Biochemist: How can a nanobody grip a surface that mixes greasy, flexible methionines with charged glutamates and a polar strand backbone? That is the problem at this site on a DUF1652 domain-containing protein from the Pseudomonas syringae group.

The target is: MYSKPDLQRVLETAFLPSRCECVIAGETFSVKLFNPESGDIELYVTGMPLSDLASSRSIAHLVLSLREQRDLMAKMELSMRRLA

The starting nanobody is: QVQLVESGGGSVQAGGSLRLSCAASGKTDGITFMGWFRQAPGKEREGVAALYTGSGDTYYADSVKGRFTVSLDNAKNTVYLQMNSLKPEDTALYYCAASATVRRRDGGEGRSYYWGQGTQVTVSA

Structure prediction before any mutation:
Amino acid sequence: MYSKPDLQRVLETAFLPSRCECVIAGETFSVKLFNPESGDIELYVTGMPLSDLASSRSIAHLVLSLREQRDLMAKMELSMRRLA
Amino acid sequence: QVQLVESGGGSVQAGGSLRLSCAASGKTDGITFMGWFRQAPGKEREGVAALYTGSGDTYYADSVKGRFTVSLDNAKNTVYLQMNSLKPEDTALYYCAASATVRRRDGGEGRSYYWGQGTQVTVSA
């Protein structure tokens, strides 16, 4: 099992070159991803249960899920612009 | 800088209704787009409904048009999804999302994206 500092380090490394801030608060955590050149927030998710960090497999799944969420939001926003 | 909290999920029988809420807090003045996405087991996450906060323009997936309504309470920075005539295929984890325009130090514009944790909606036959 990872300690809280180790979990933060693993998550922050998983998203390079995007800068990642991970905060663990009680029984939940948050992830904030920043574009390395512009500094824009690429993704911010809060309130995730610590059980998502219980194993290497769950962490890998989480990382893939968060990358997918970032991409989907951008696609949705572009779709909205074309329809308007 | 922006936190999103969903509520209102639950279980309902087909034909029923639910109303989801998503409250935004923090530096919300830059939010230009808010919406709802969902993911059913074994499926890709899809956009459900969204709006541009300034113009009020809305977007709906074809599968929910006429049944779901997205709306915004600007005073509370809260977006709602009214879901009527629910079907078992609407069963999914529903996520609130927002996009905001931010000013960079160099004077340019960027976008930031925010997601909530999700709230479960289950529709039984």
């Amino acid at each position: 099992m990872y300690s809280k500092p180790d979990l933060q380090r693993v998550l922050e490394t998983a998203f390079l070159p995007s800068r990642c801030e991970c905060v663990i608060a009680g029984e939940t955590f948050s992830v904030k991803l920043f574009n390395p050149e512009s500094g824009d927030i690429e993704l911010y998710v809060t309130g995730m249960p610590l059980s998502d960090l219980a194993s290497s497999r769950s962490i890998a799944h989480l990382v893939l899920s968060l990358r997918e969420q970032r991409d989907l939001m951008a696609k949705m926003e572009l779709s909205m612009r074309r329809l308007a | 800088q922006v936190q999103l909290v969903e509520s209102g999920g639950g279980s309902v029988q087909a034909g029923g209704s639910l109303r989801l809420s998503c409250a935004a807090s923090g530096k919300t003045d830059g939010i230009t787009f808010m919406g709802w996405f969902r993911q059913a087991p074994g499926k890709e996450r899809e956009g459900v409904a969204a709006l541009y906060t300034g113009s009020g323009d809305t977007y709906y997936a074809d599968s929910v048009k006429g049944r779901f309504t997205v709306s915004l309470d600007n005073a509370k920075n809260t977006v709602y999804l009214q879901m009527n005539s629910l079907k078992p295929e609407d069963t999914a984890l529903y996520y609130c999302a927002a996009s905001a325009t931010v000013r960079r130090r160099d004077g340019g514009e960027g976008r930031s994206y925010y997601w909530g944790q999700g709230t479960q909606v289950t529709v039984s036959a």

Structural biologist: All structures and outcomes here are a model's in silico estimates, not measurements. Numbering runs sequentially along each chain, with no antibody scheme. Each mutant is built on and compared with the template, the best design so far.

Biochemist: What does S99T+Y114D do in CDR3?

Structural biologist: Predicted affinity falls. Neither the starting nanobody nor this mutant can be placed reliably on the target, so contacts cannot explain why.

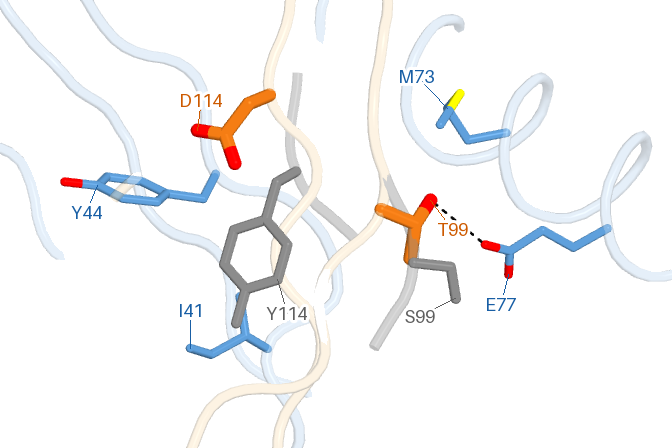
S99T+Y114D with target Ile41, Tyr44, Met73 and Glu77, showing old side chains in gray, new ones in orange and target residues in blue. These views use one predicted model apiece and draw its polar contacts as dashes; the text counts only contacts that most of the models share.

Biochemist: And T58I, in CDR2?

Structural biologist: Predicted affinity is essentially unchanged, so the template stays. Trading a hydroxyl for more hydrocarbon leaves the binding geometry unresolved.

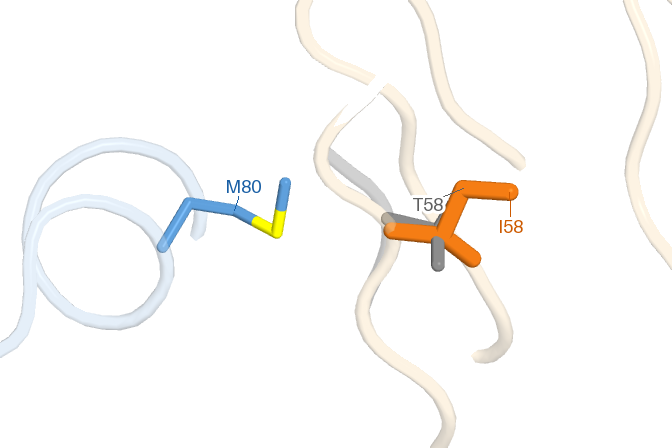
T58I with target Met80.

Biochemist: What about S99W+R104H+S112Y in CDR3?

Structural biologist: It underperforms in silico. The loop gains three aromatic rings and loses an arginine, but still has no dependable placement to interpret.

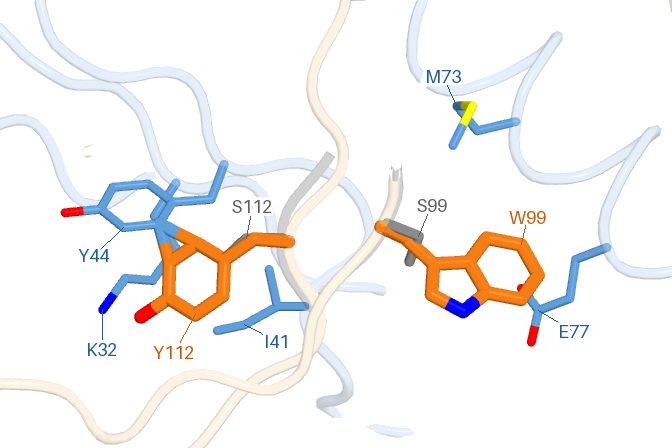
S112Y and S99W with target Lys32, Ile41, Tyr44, Met73 and Glu77, the old binder overlaid on the new pose.

Biochemist: How does A97L fare, at the base of CDR3?

Structural biologist: Predicted affinity drops. Leucine may be too bulky there, though without a trustworthy complex that is a guess.

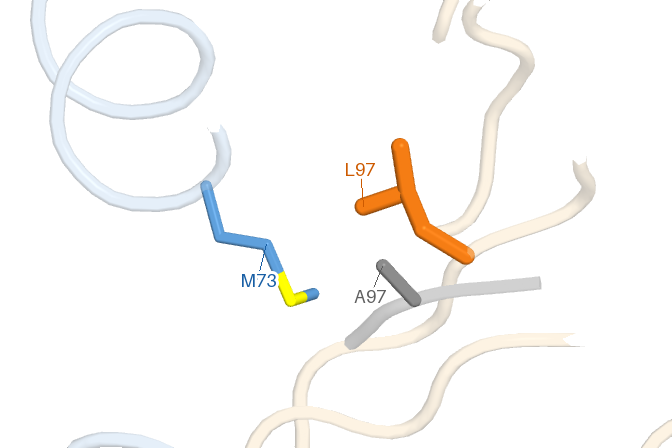
A97L with target Met73.

Biochemist: And Y113F, further along that loop?

Structural biologist: This mutant underperforms the starting template in silico. Only a hydroxyl is removed, which suggests it is useful, but neither version docks clearly enough to identify a partner.

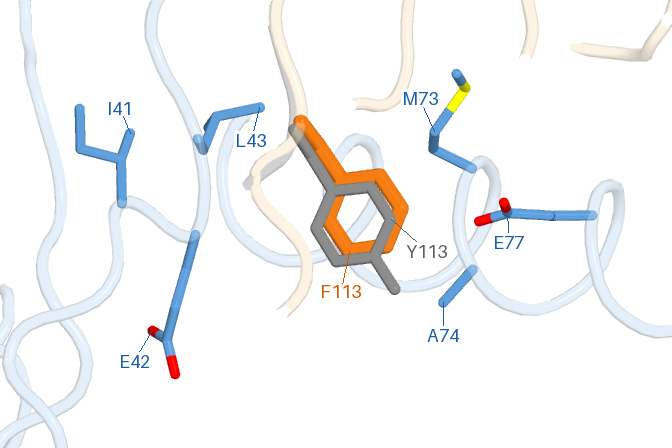
Y113F with target Ile41, Glu42, Leu43, Met73, Ala74 and Glu77.

Biochemist: What comes of T32L+Y59W, in CDR1 and CDR2?

Structural biologist: Predicted affinity rises sharply, and this becomes the template. A defined complex now emerges, with binder Trp59 lying against the target helix at Met76, Met80 and Leu83, while binder Leu32 only grazes target Glu77. A broad ring plausibly suits those pliable, nonpolar side chains, but the mutations arrive together, so neither gets sole credit.

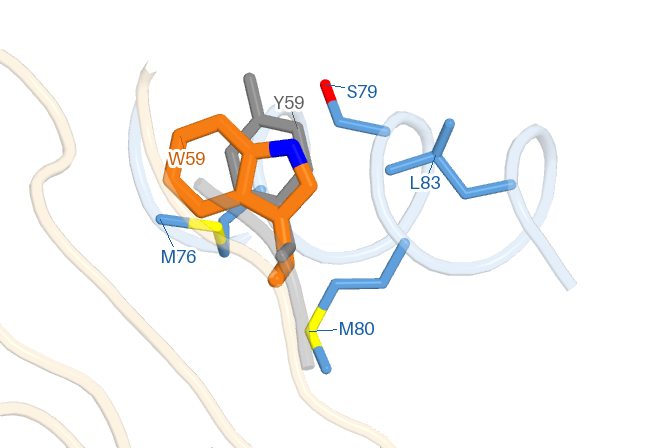
Y59W with target Met76, Ser79, Met80 and Leu83.

Biochemist: How about D57N+S112N+Y114I, across CDR2 and CDR3?

Structural biologist: It underperforms by a wide margin in silico. In the template, Ser112 rests on target Ile41 and hydrogen-bonds to its backbone, while Tyr114 covers target Ile41 and Tyr44. Neither replacement holds a contact, and binder Asn57 merely brushes the helix.

The binder also loses contacts from Gln1 and Val102, plus Tyr113's backbone bond to target Glu42. A new salt bridge from binder Arg104 to target Asp40 apparently cannot make up for the loosened grip around the strand.

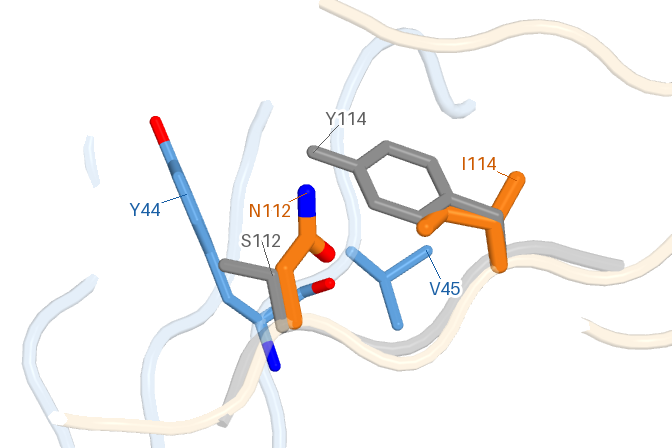
S112N and Y114I with target Tyr44 and Val45, the old binder overlaid on the new pose.

Biochemist: What happens with S55N+W59Y+D106G, in the same loops?

Structural biologist: Predicted affinity falls steeply, and the complex loses definition. Binder Trp59 had been against the helix, whereas Ser55 and Asp106 had no lasting target contact. Blaming the smaller ring is tempting, but the other mutations could alter loop shape.

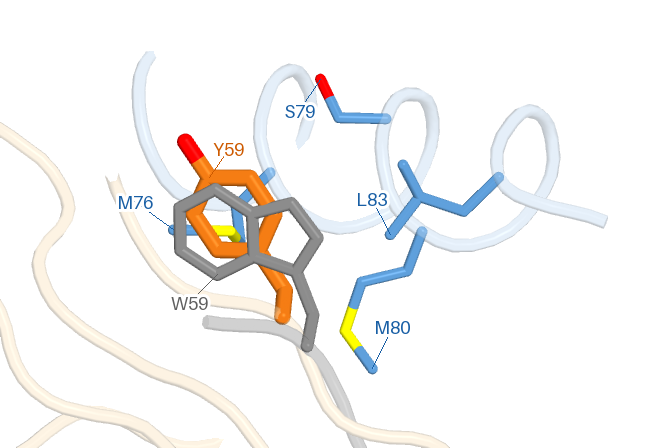
W59Y with target Met76, Ser79, Met80 and Leu83.

Biochemist: And L32T+F33Y+Y113W, in CDR1 and CDR3?

Structural biologist: The mutant badly underperforms in silico, with no reliable docking. Binder Phe33 had nestled among target Met73, Met76, Glu77 and Met80, where an added hydroxyl could be costly to bury. Binder Tyr113 had paired its backbone with target Glu42 and Tyr44 while leaning on the helix, a fit tryptophan might strain. Reverting Leu32 may also matter.

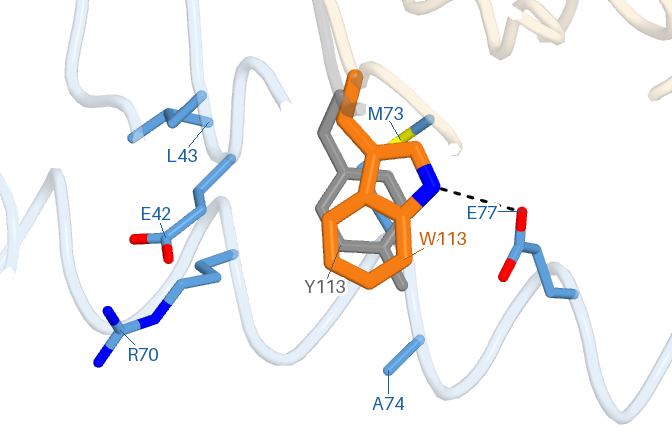
Y113W with target Glu42, Leu43, Arg70, Met73, Ala74 and Glu77.

Biochemist: What does R111T do on its own in CDR3?

Structural biologist: Predicted affinity plunges. Binder Arg111 had lain against target Glu77 and formed a salt bridge with it. Short, neutral threonine cannot reproduce that, and the placement becomes uncertain, suggesting that this charge pair anchors the loop.

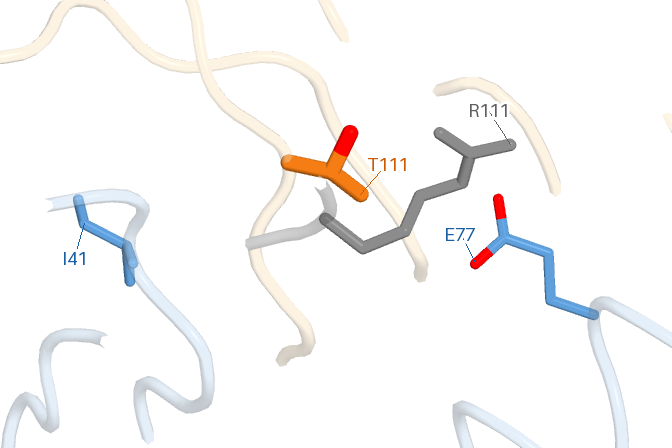
R111T with target Ile41 and Glu77.

Biochemist: How does F33M+A98Y+Y114L compare, in CDR1 and CDR3?

Structural biologist: It falls far below the template in silico, and no clear complex remains. The binder gives up Phe33's ring on the methionines and Tyr114's on target Ile41 and Tyr44. Meanwhile Ala98, which just reached target Met73, becomes bulky. Lost packing or crowding could each be responsible.

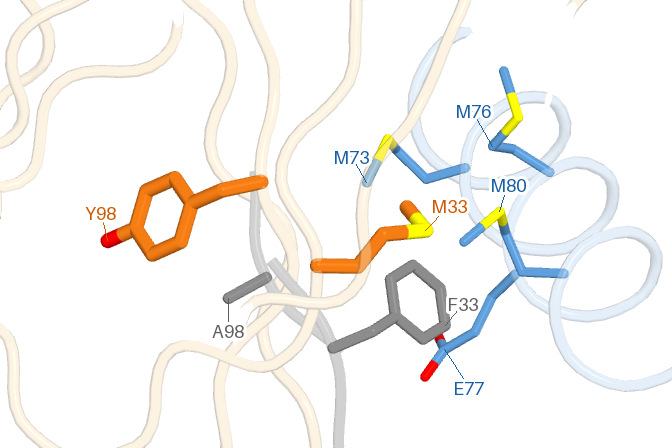
F33M and A98Y with target Met73, Met76, Glu77 and Met80.

Biochemist: And A97F+Y113I, both in CDR3?

Structural biologist: There is a large fall in predicted affinity, and the binding geometry is again unresolved. Binder Ala97 and Tyr113 both sat against target Met73. Phenylalanine may overfill alanine's space, consistent with A97L, while branched isoleucine may be a poor substitute for a flat ring.

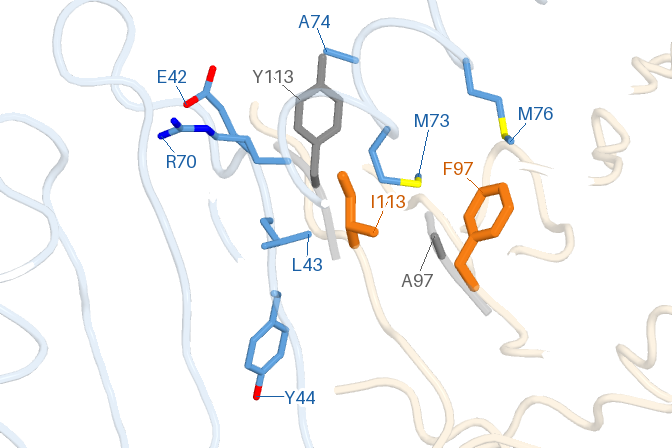
Y113I and A97F with target residues including Glu42, Tyr44, Arg70 and Met73.

Biochemist: What about S99A, in that same loop?

Structural biologist: It outperforms the template in silico and is carried forward. Binder Ser99 lightly touched target Met73 and Glu77; alanine brushes only Met73, and binder Tyr113 loses its contact with target Ala74. The contacts do not explain the gain. Shedding a hydroxyl beside methionine may lower the cost of excluding water.

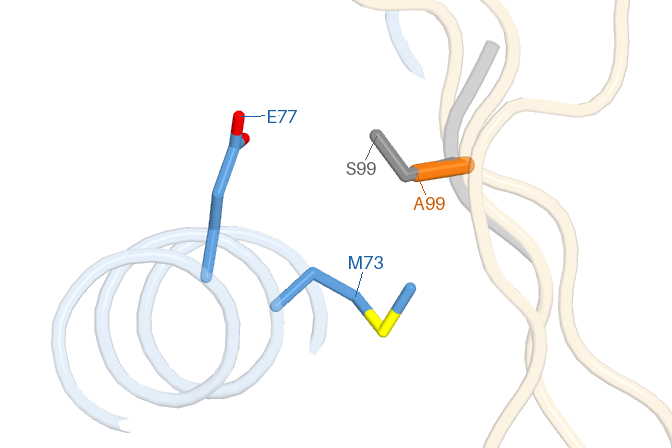
S99A with target Met73 and Glu77.

Biochemist: What follows from W59Y+G107R+E109G, in CDR2 and CDR3?

Structural biologist: Predicted affinity rises, and all three enter the template. Binder Tyr59 covers target Met76, Ser79, Met80 and Leu83, just as tryptophan did. Binder positions 107 and 109 make no persistent contact before or after, although framework Arg45 gains a hydrogen bond to target Ser65.

A more positive loop might suit this site's acidic residues, but no mutation is isolated. Tyrosine is evidently acceptable at 59 here, which cautions against blaming it for the earlier triple mutant's fall.

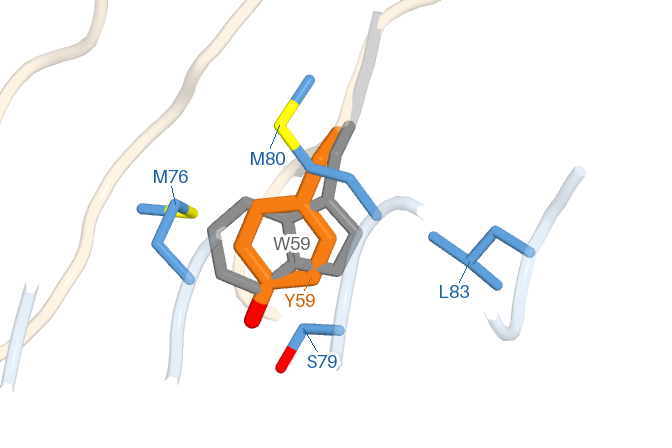
W59Y with target Met76, Ser79, Met80 and Leu83.

Biochemist: How does A99F+R103N+Y114G fare in CDR3?

Structural biologist: It underperforms heavily in silico and cannot be placed with confidence. Binder Ala99 and Arg103 had only skimmed target Met73 and Asp40, respectively. Phenylalanine may crowd position 99, while glycine removes the ring from target Ile41 and Tyr44 and may slacken the backbone.

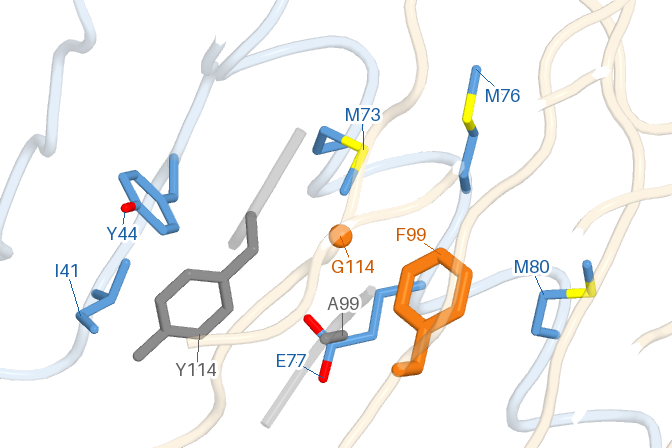
Y114G and A99F with target residues including Ile41, Tyr44, Met73 and Glu77.

Biochemist: And L51I+Y114N, in CDR2 and CDR3?

Structural biologist: Predicted affinity falls a long way, so the template stands. Binder residue 51 grazes target Met80 either way, but Asn114 scarcely reaches target Tyr44, where tyrosine covered both it and Ile41. Binder Arg45 also loses its bonds to target Ser65 and Glu68, and binder Val102 leaves target Asp40. New contacts from binder Arg111 and Tyr113 to target Glu77 do not appear to compensate. The missing ring is the likelier cause, though it is not tested alone.

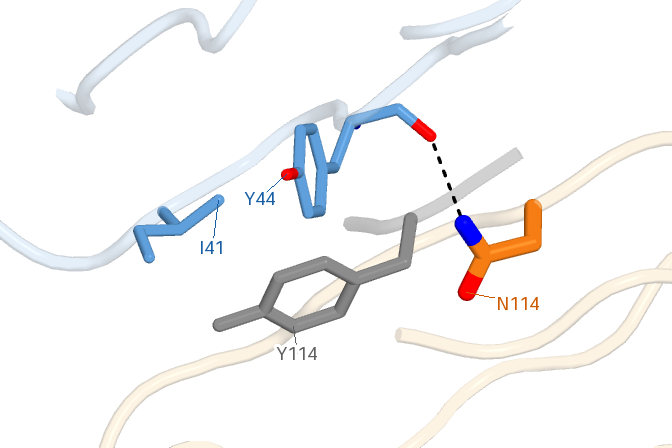
Y114N with target Ile41 and Tyr44.

Biochemist: Which design comes out best overall?

Structural biologist: The one carrying T32L+S99A+G107R+E109G, with position 59 back to tyrosine. It far outperforms the start in silico and has a confidently modelled interface, although none of those four residues is a major contact.

Its sequence is: QVQLVESGGGSVQAGGSLRLSCAASGKTDGILFMGWFRQAPGKEREGVAALYTGSGDTYYADSVKGRFTVSLDNAKNTVYLQMNSLKPEDTALYYCAAAATVRRRDRGGGRSYYWGQGTQVTVSA

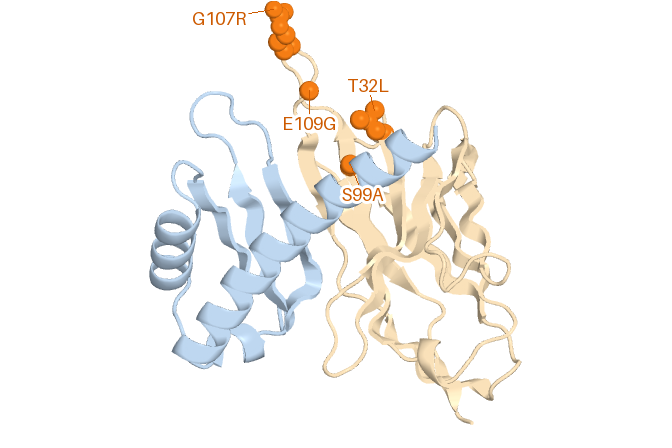
The final complex, with the target pale blue, the binder pale orange and side chains that differ from the start as orange spheres.

Biochemist: So what does this target want from a binder?

Structural biologist: The predictions favor nonpolar cover for the helix around target Leu72, Met73, Met76 and Met80. The binder supplies rings at Phe33, Phe37, Tyr52 and position 59, either tyrosine or tryptophan, with small alanines at 50, 97 and 99.

Along the target strand, they favor backbone pairing through binder Tyr113 and Trp115, which also lean on the helix, with Ser112 bonded to target Ile41 and Tyr114's ring over target Ile41 and Tyr44. Positive side chains complete the fit, binder Arg111 meeting target Glu77 and binder Arg45 meeting target Glu68.

They disfavor losing the binder's Arg111, enlarging Ala97 or replacing Tyr113. On the evidence of combined mutations only, they also argue against adding bulk at 98 or 99 and replacing Phe33 or Tyr114.